Client: The target is a DUF2007 domain-containing protein from Bacillota, and the binder is an 82-residue minibinder.

Target sequence: MWTVVYIAPNRARAETLKEKLVSEGVLVTIRSAGVPHQNSGGAVEILVPESEAEEAHEILTSTVLV

Starting binder: SRRYADELGLTDEELRRFLDEFGLSDEDFDFFVENMLRHRNPVTAYLFMVDFLGADNVKNIDFTGDTVEGRILFRILKLVAQ

Backbone model:
């Protein structure tokens, strides 16, 4: 049901993108993607329900490419 | 470590040029390539490239292969698209 729509480079970035998705009405969770990298804690996956994946991709694209 | 540099067939000079261009450590390079390849979608991998390298840096990249860094990034994106 939940699918990964993006992998952010750190938790702070993932939290920011999560906040944007939530503000647009998308249900979102984040989780660590692996072994910590330096002091940043490593990459962080952003997950949404499969039914919202296309909308999430559109929002993420417009947010990252500003 | 040189794991991804070896897999991409990079010389030491090419790797140093890339790292210096983007202000990255050797560890940062492996982290970058690993997470590029995990996206399985060239569109979202490109978004990660923008987030990790910085939008201003990515705007200046010549993906046609005239530069070392452009050639390396294009090759990574091709691997993602496979």
């Amino acid at each position: 049901m939940w699918t990964v729509v993006y992998i952010a480079p750190n938790r702070a970035r993932a939290e920011t993108l999560k906040e944007k998705l939530v503000s647009e009405g998308v249900l979102v969770t984040i989780r660590s993607a692996g072994v910590p990298h330096q002091n940043s804690g490593g990459a962080v996956e952003i997950l949404v329900p499969e039914s919202e994946a296309e909308e999430a991709h559109e929002i993420l694209t417009s947010t990252v490419l500003v | 470590s040189r794991r991804y540099a070896d897999e991409l067939g990079l010389t030491d000079e090419e790797l140093r040029r890339f790292l210096d261009e983007f202000g990255l450590s050797d560890e940062d390079f492996d982290f970058f390539v690993e997470n590029m390849l995990r996206h399985r979608n060239p569109v979202t991998a490109y978004l990660f490239m923008v987030d990790f390298l910085g939008a201003d840096n990515v705007k200046n990249i010549d993906f046609t292969g005239d530069t070392v860094e452009g050639r390396i990034l294009f090759r990574i994106l091709k691997l993602v698209a496979q």

What is the site like?

Consultant: It spans a target strand carrying Y6 and I7, helical residues including R13, V64 and L65, and loops carrying P9, H37 and Q38. All structures and binding effects here are predictions, not experimental findings.

Client: What does D51V, in the binder's fourth helix, do?

Consultant: It is predicted to impair binding severely. Binder D51 hydrogen-bonds to target Y6, forms a salt bridge with R13, and rests against P9 and V64. Valine can make neither polar interaction, which may explain why no reliable complex emerges.

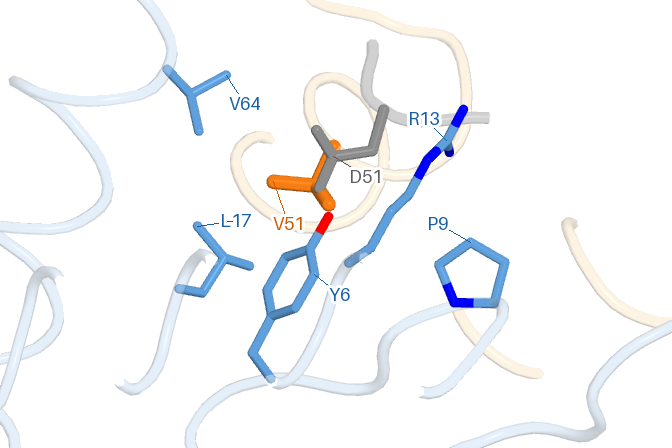
D51V is shown with the old side chain gray, the new one orange, and target Y6, P9, R13 and V64 blue. Throughout, dashed lines are the polar contacts of just the one model drawn; the discussion ignores those that don't recur across predictions.

Client: And L47K, in the same helix?

Consultant: Predicted affinity decreases sharply. The leucine nestles among target Y6, T61, V64 and L65, whereas this candidate cannot be placed with confidence. That largely nonpolar patch probably resists burying a charge.

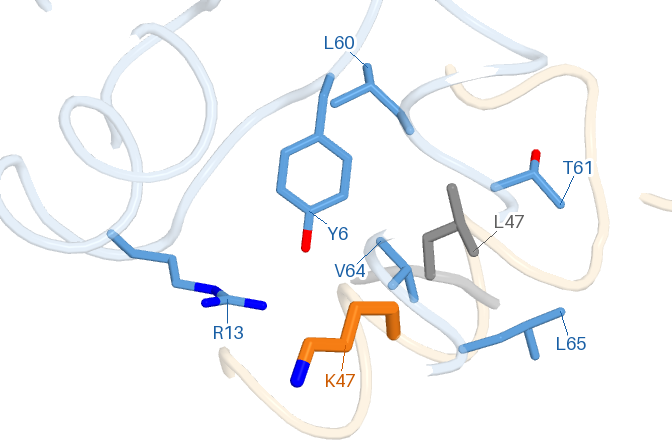
L47K is shown with target Y6, T61, V64 and L65.

Client: What about N35Q, in the third helix?

Consultant: The modelled interaction gets weaker. Asparagine grazes target I7 and A43. The longer glutamine presses against A43, while binder F31 loses contact with target G42, so the added length may disturb neighboring packing.

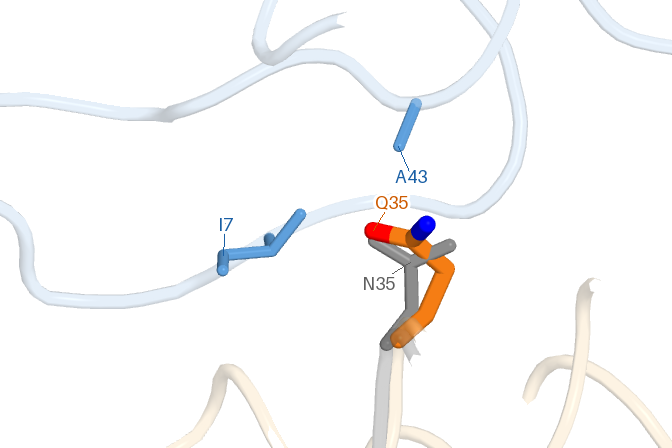
N35Q appears beside target I7 and A43.

Client: How does N35L/D51S fare?

Consultant: It is expected to reduce affinity greatly. Leucine meets target I7, and serine touches Y6 and bonds to the I7 backbone, but the R13 salt bridge disappears. Despite some new contacts elsewhere, binder D28 loses its bond to target H37, and binder F31 leaves target P9 and G42. Neither mutation can be blamed alone.

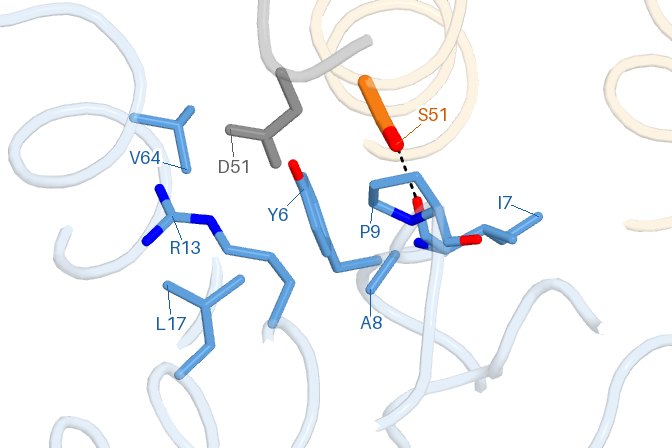
D51S is drawn with target Y6, I7, P9 and R13.

Client: What happens with D28N, in the third helix?

Consultant: The modelled interaction gets much weaker. Aspartate hydrogen-bonds to target H37 and Q38, while asparagine holds no lasting contact. Their sizes are similar, suggesting that this loop favors the charged carboxylate.

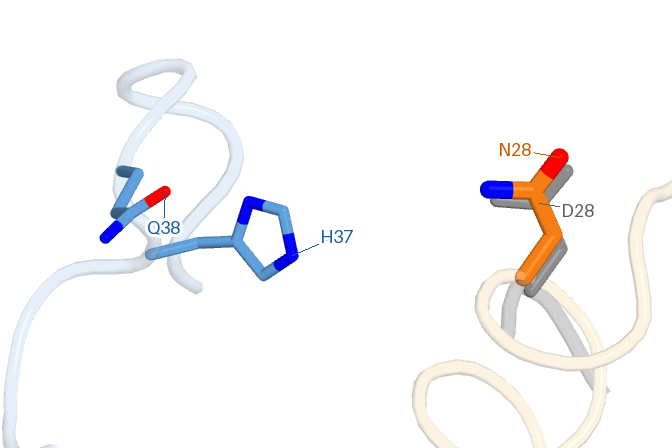
D28N is shown near target H37 and Q38.

Client: And R38M/H39I, where that helix runs into a loop?

Consultant: Predicted affinity falls steeply, and the binder's placement becomes uncertain. Binder R38 normally bonds to the backbone of target A33 and pairs with E45, while binder H39 bonds to the backbone of target I7. Nonpolar side chains cannot supply such interactions, though the two effects are not separable.

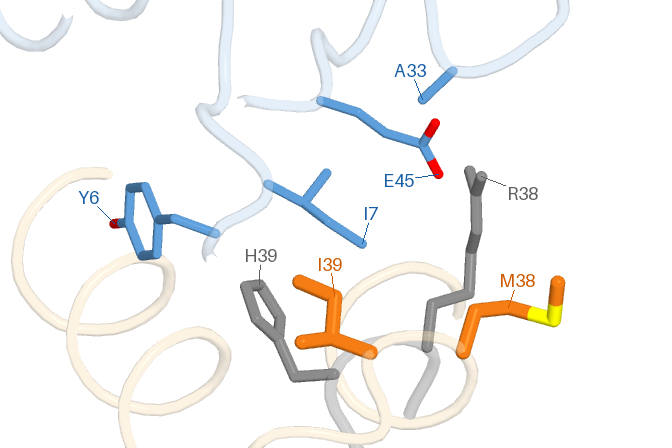
R38M/H39I is overlaid on the earlier pose, with target Y6, I7, A33 and E45.

Client: What does F48W do in the fourth helix?

Consultant: It is predicted to impair binding badly. Phenylalanine lies against target Y6 and P9, its backbone bonding to Y6. Tryptophan yields no dependable arrangement, perhaps because its larger ring does not fit.

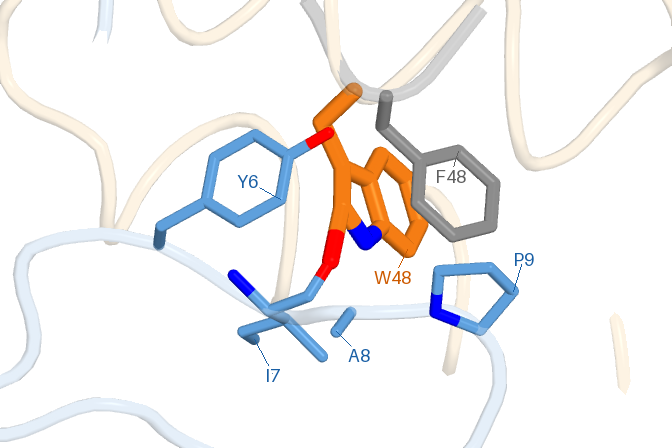
F48W appears with target Y6, I7, A8 and P9.

Client: How about Y46L/D51S, also in that helix?

Consultant: Expected affinity drops a long way, with no trustworthy complex. Binder Y46 only brushes target L65, so losing the aspartate's bonds to target Y6 and R13 is a plausible cause, although this candidate does not isolate it.

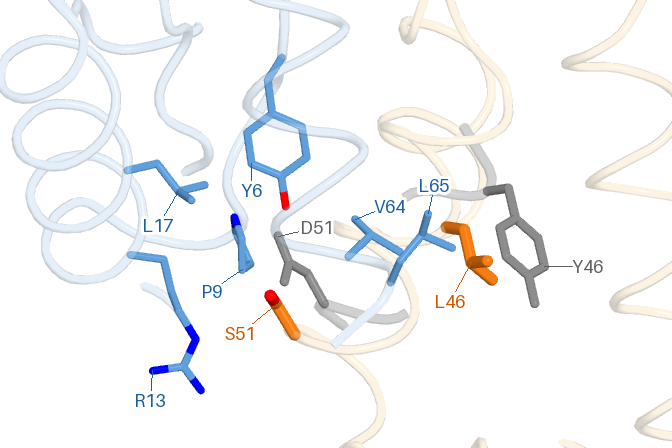
Y46L/D51S is shown with target Y6, R13, V64 and L65.

Client: And F31E, in the third helix?

Consultant: The modelled interaction becomes far weaker. The ring sits against target P9, H37, G42 and A43, and with glutamate no clear binding mode emerges. A flexible, charged side chain probably cannot replace that broad surface.

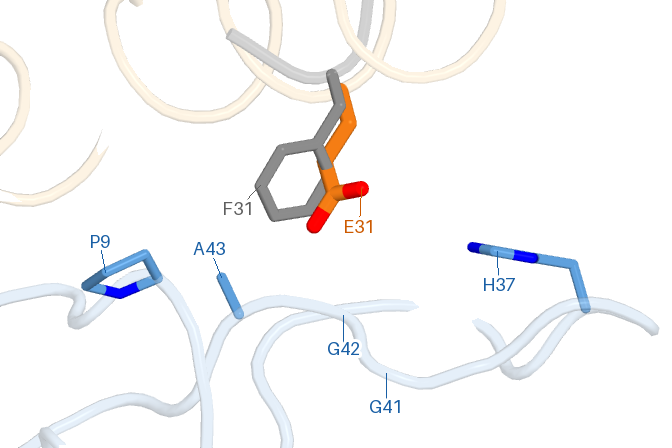
F31E is drawn with target P9, H37, G42 and A43.

Client: What about D28S?

Consultant: It is expected to reduce affinity markedly. Serine loses the bonds to target H37 and Q38, and binder F31 trades target H37 and G42 for S40. As with asparagine, a neutral polar group seems insufficient.

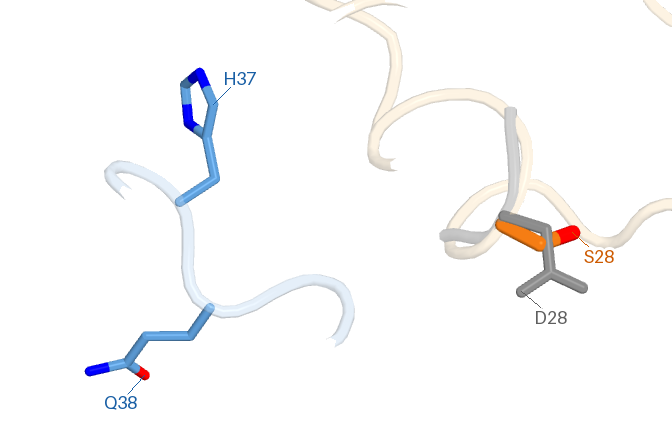
D28S appears near target H37 and Q38.

Client: How does D51Y fare?

Consultant: Predicted affinity decreases greatly, and the binder finds no convincing position. Tyrosine adds bulk and removes the charge that pairs with target R13, a loss shared with valine and serine. The starting binder remains the current lead.

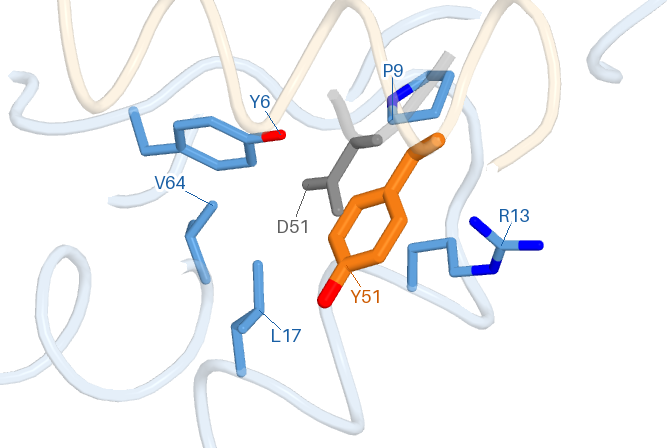
D51Y is shown with target Y6, P9, R13 and V64.

Client: What about N41D/V43E, spanning the binder's loop and fourth helix?

Consultant: This pair is predicted to improve binding and becomes the current lead. A faint contact with target H57 passes from binder position 41 to 43, and binder T44 now meets target Y6. Glutamate may suit the nearby histidine, but such light contact explains little.

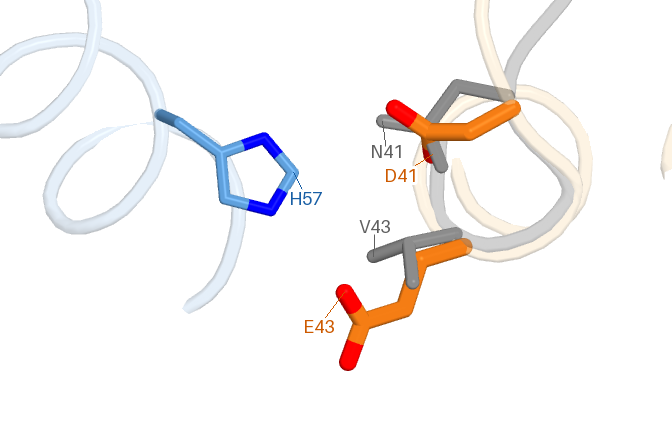
N41D/V43E is drawn with target H57.

Client: What does E43I do to that design?

Consultant: Predicted affinity decreases, so glutamate stays. Isoleucine loses the light touch on target H57. It is branched and nonpolar like the original valine, hinting that this position prefers a polar or acidic side chain.

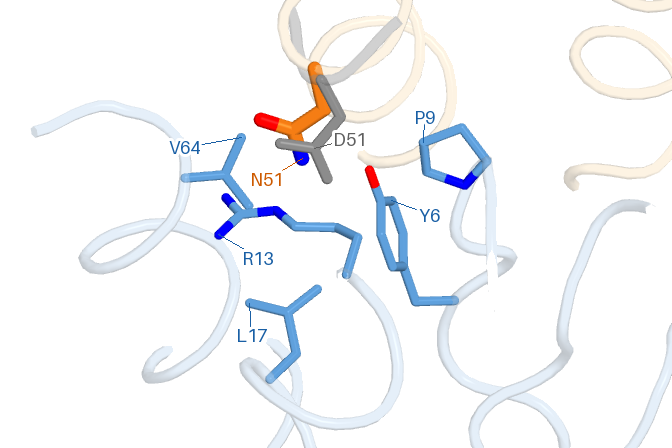
E43I appears with target H57.

Client: And F31L/D51N?

Consultant: It is expected to reduce affinity drastically, leaving the complex unresolved. Leucine removes the ring lying against target P9 and H37, and asparagine removes the charge facing target R13. Either loss, or both, could be responsible.

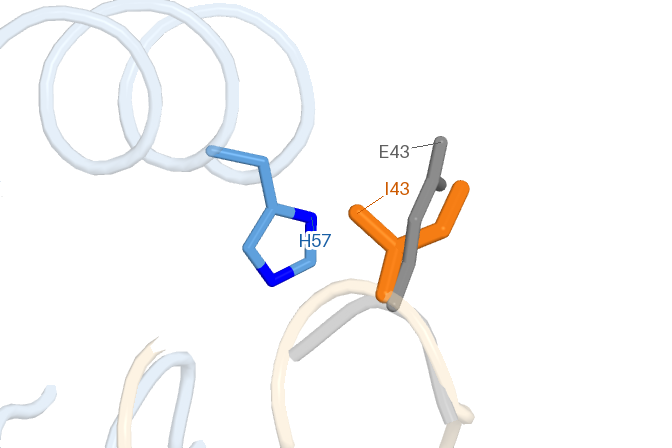
D51N is overlaid on the earlier pose, with target Y6, P9 and R13.

Client: How about R38F/L47F?

Consultant: The modelled interaction gets far weaker, with no credible placement. In the current lead, the arginine bonds to the backbone of target A33, and the leucine fits among target Y6, L60, T61, V64 and L65. The rings may forfeit that bond, crowd that patch, or both.

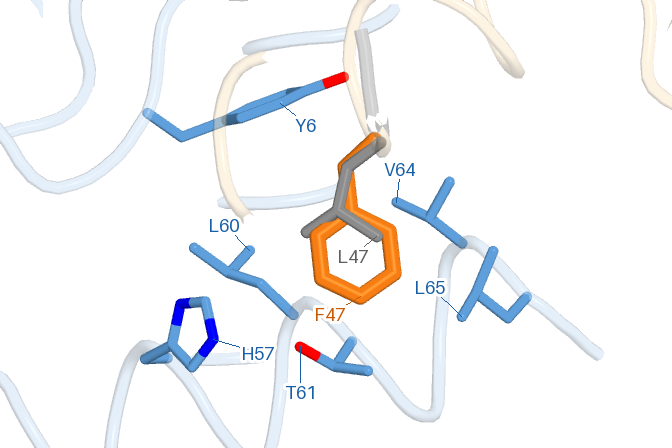
L47F is superimposed on the earlier pose, with target Y6, L60, T61, V64 and L65.

Client: What happens with R40P/D41S, in the binder's loop?

Consultant: Predicted affinity increases, and both mutations join the current lead. Neither old residue holds a steady contact, nor does serine, and proline only skims target V4 and V5. Binder F31 gains target V35 and P36, and binder N35 gains target V35, while binder T44 leaves target Y6. Proline may stiffen the loop helpfully, but its share is unknown.

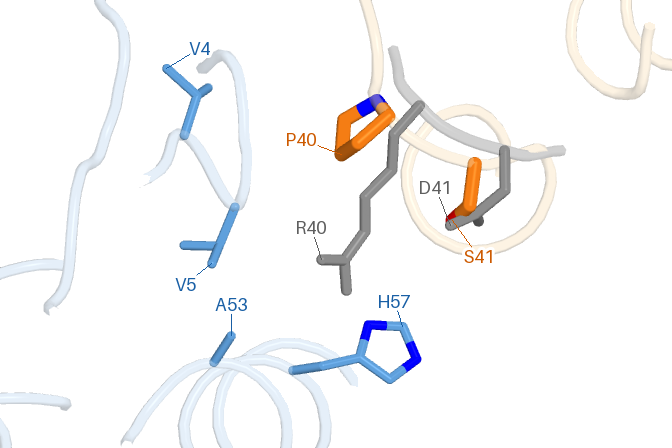
R40P/D41S is shown with target V4, V5, A53 and H57.

Client: And R38T/F48L?

Consultant: This candidate is predicted to impair binding heavily and has no well-defined complex. Threonine is probably too short to reach target A33 and V35 as arginine does, and leucine may cover target Y6 and P9 less well than phenylalanine. Their contributions cannot be separated.

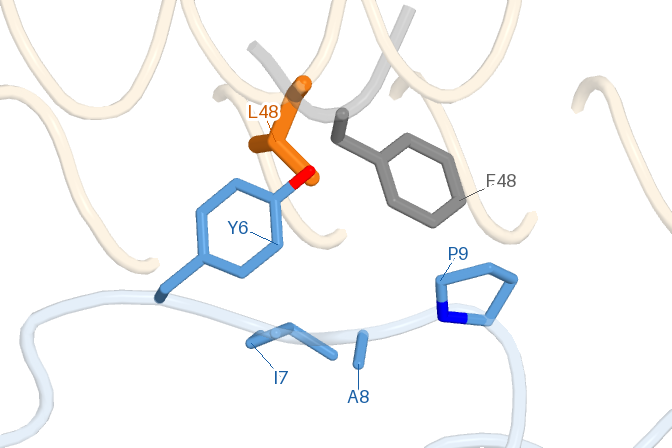
F48L is drawn with target Y6, I7, A8 and P9.

Client: What does E27D do in the third helix?

Consultant: Predicted affinity is essentially unchanged, and the current lead keeps E27. Glutamate lies against target H37 and Q38 and bonds to the Q38 backbone. The shorter aspartate gives up these contacts, suggesting that they contribute little.

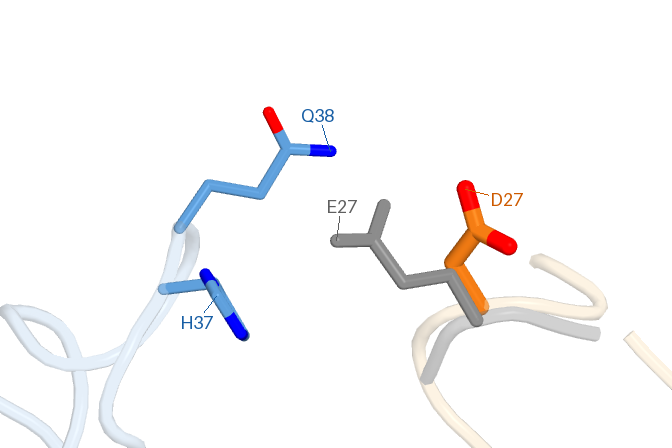
E27D appears near target H37 and Q38.

Client: How does H39Q, in the binder's loop, fare?

Consultant: It is expected to enhance affinity and is carried forward. Like histidine, glutamine contacts target Y6 and I7 and bonds to the I7 backbone. Binder P40 and T44 gain contact with target Y6, while binder F31 and N35 lose target P36 and V35, respectively. The more flexible side chain may let the loop settle against the strand.

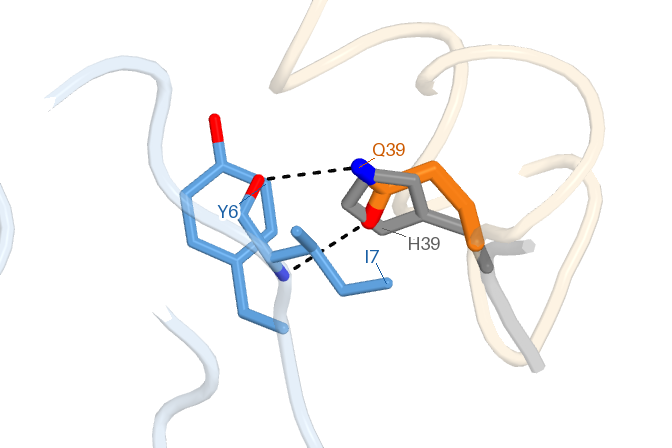
H39Q is shown with target Y6 and I7.

Client: Which design comes out best overall?

Consultant: The one carrying H39Q/R40P/N41S/V43E. Its modelled interaction is far stronger than the starting binder's, and its interface is predicted with confidence.

Final binder: SRRYADELGLTDEELRRFLDEFGLSDEDFDFFVENMLRQPSPETAYLFMVDFLGADNVKNIDFTGDTVEGRILFRILKLVAQ

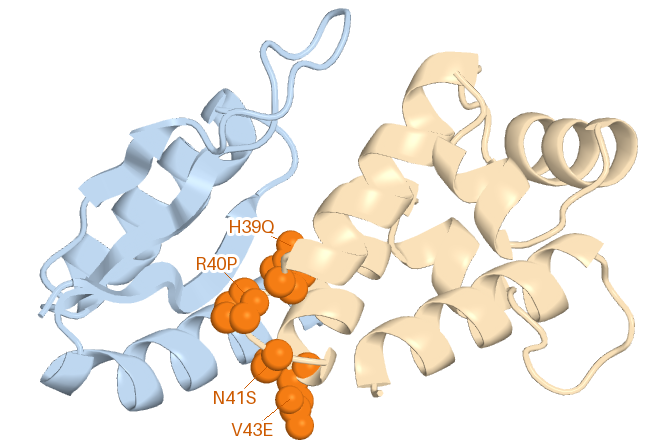
The final complex shows the target in pale blue, the binder in pale orange, and side chains that differ from the start as orange spheres.

Client: So what does this target want from a binder?

Consultant: The predictions favor close packing around target Y6. Binder L47 and V50 supply aliphatic contacts to the target helix bearing V64 and L65, and binder F48 lays a phenyl ring against target Y6 and P9. Another phenyl ring, binder F31, covers target P9, H37, G42 and A43.

Polar anchors surround that core. The predictions favor aspartate at binder position 51, facing target Y6 and R13, and at position 28, facing target H37. Binder R38 and Q39 provide hydrogen bonds to the target backbone, although R38 is only ever changed alongside another residue. At the edge, binder P40 and S41 are favored as a pair, and glutamate is preferred over isoleucine at binder position 43.

The predictions argue against neutralizing either aspartate, putting a charge in place of binder F31 or L47, enlarging F48 to tryptophan, or lengthening N35 to glutamine. They favor keeping the core and its anchors intact while adjusting the binder's loop and the adjoining start of its fourth helix.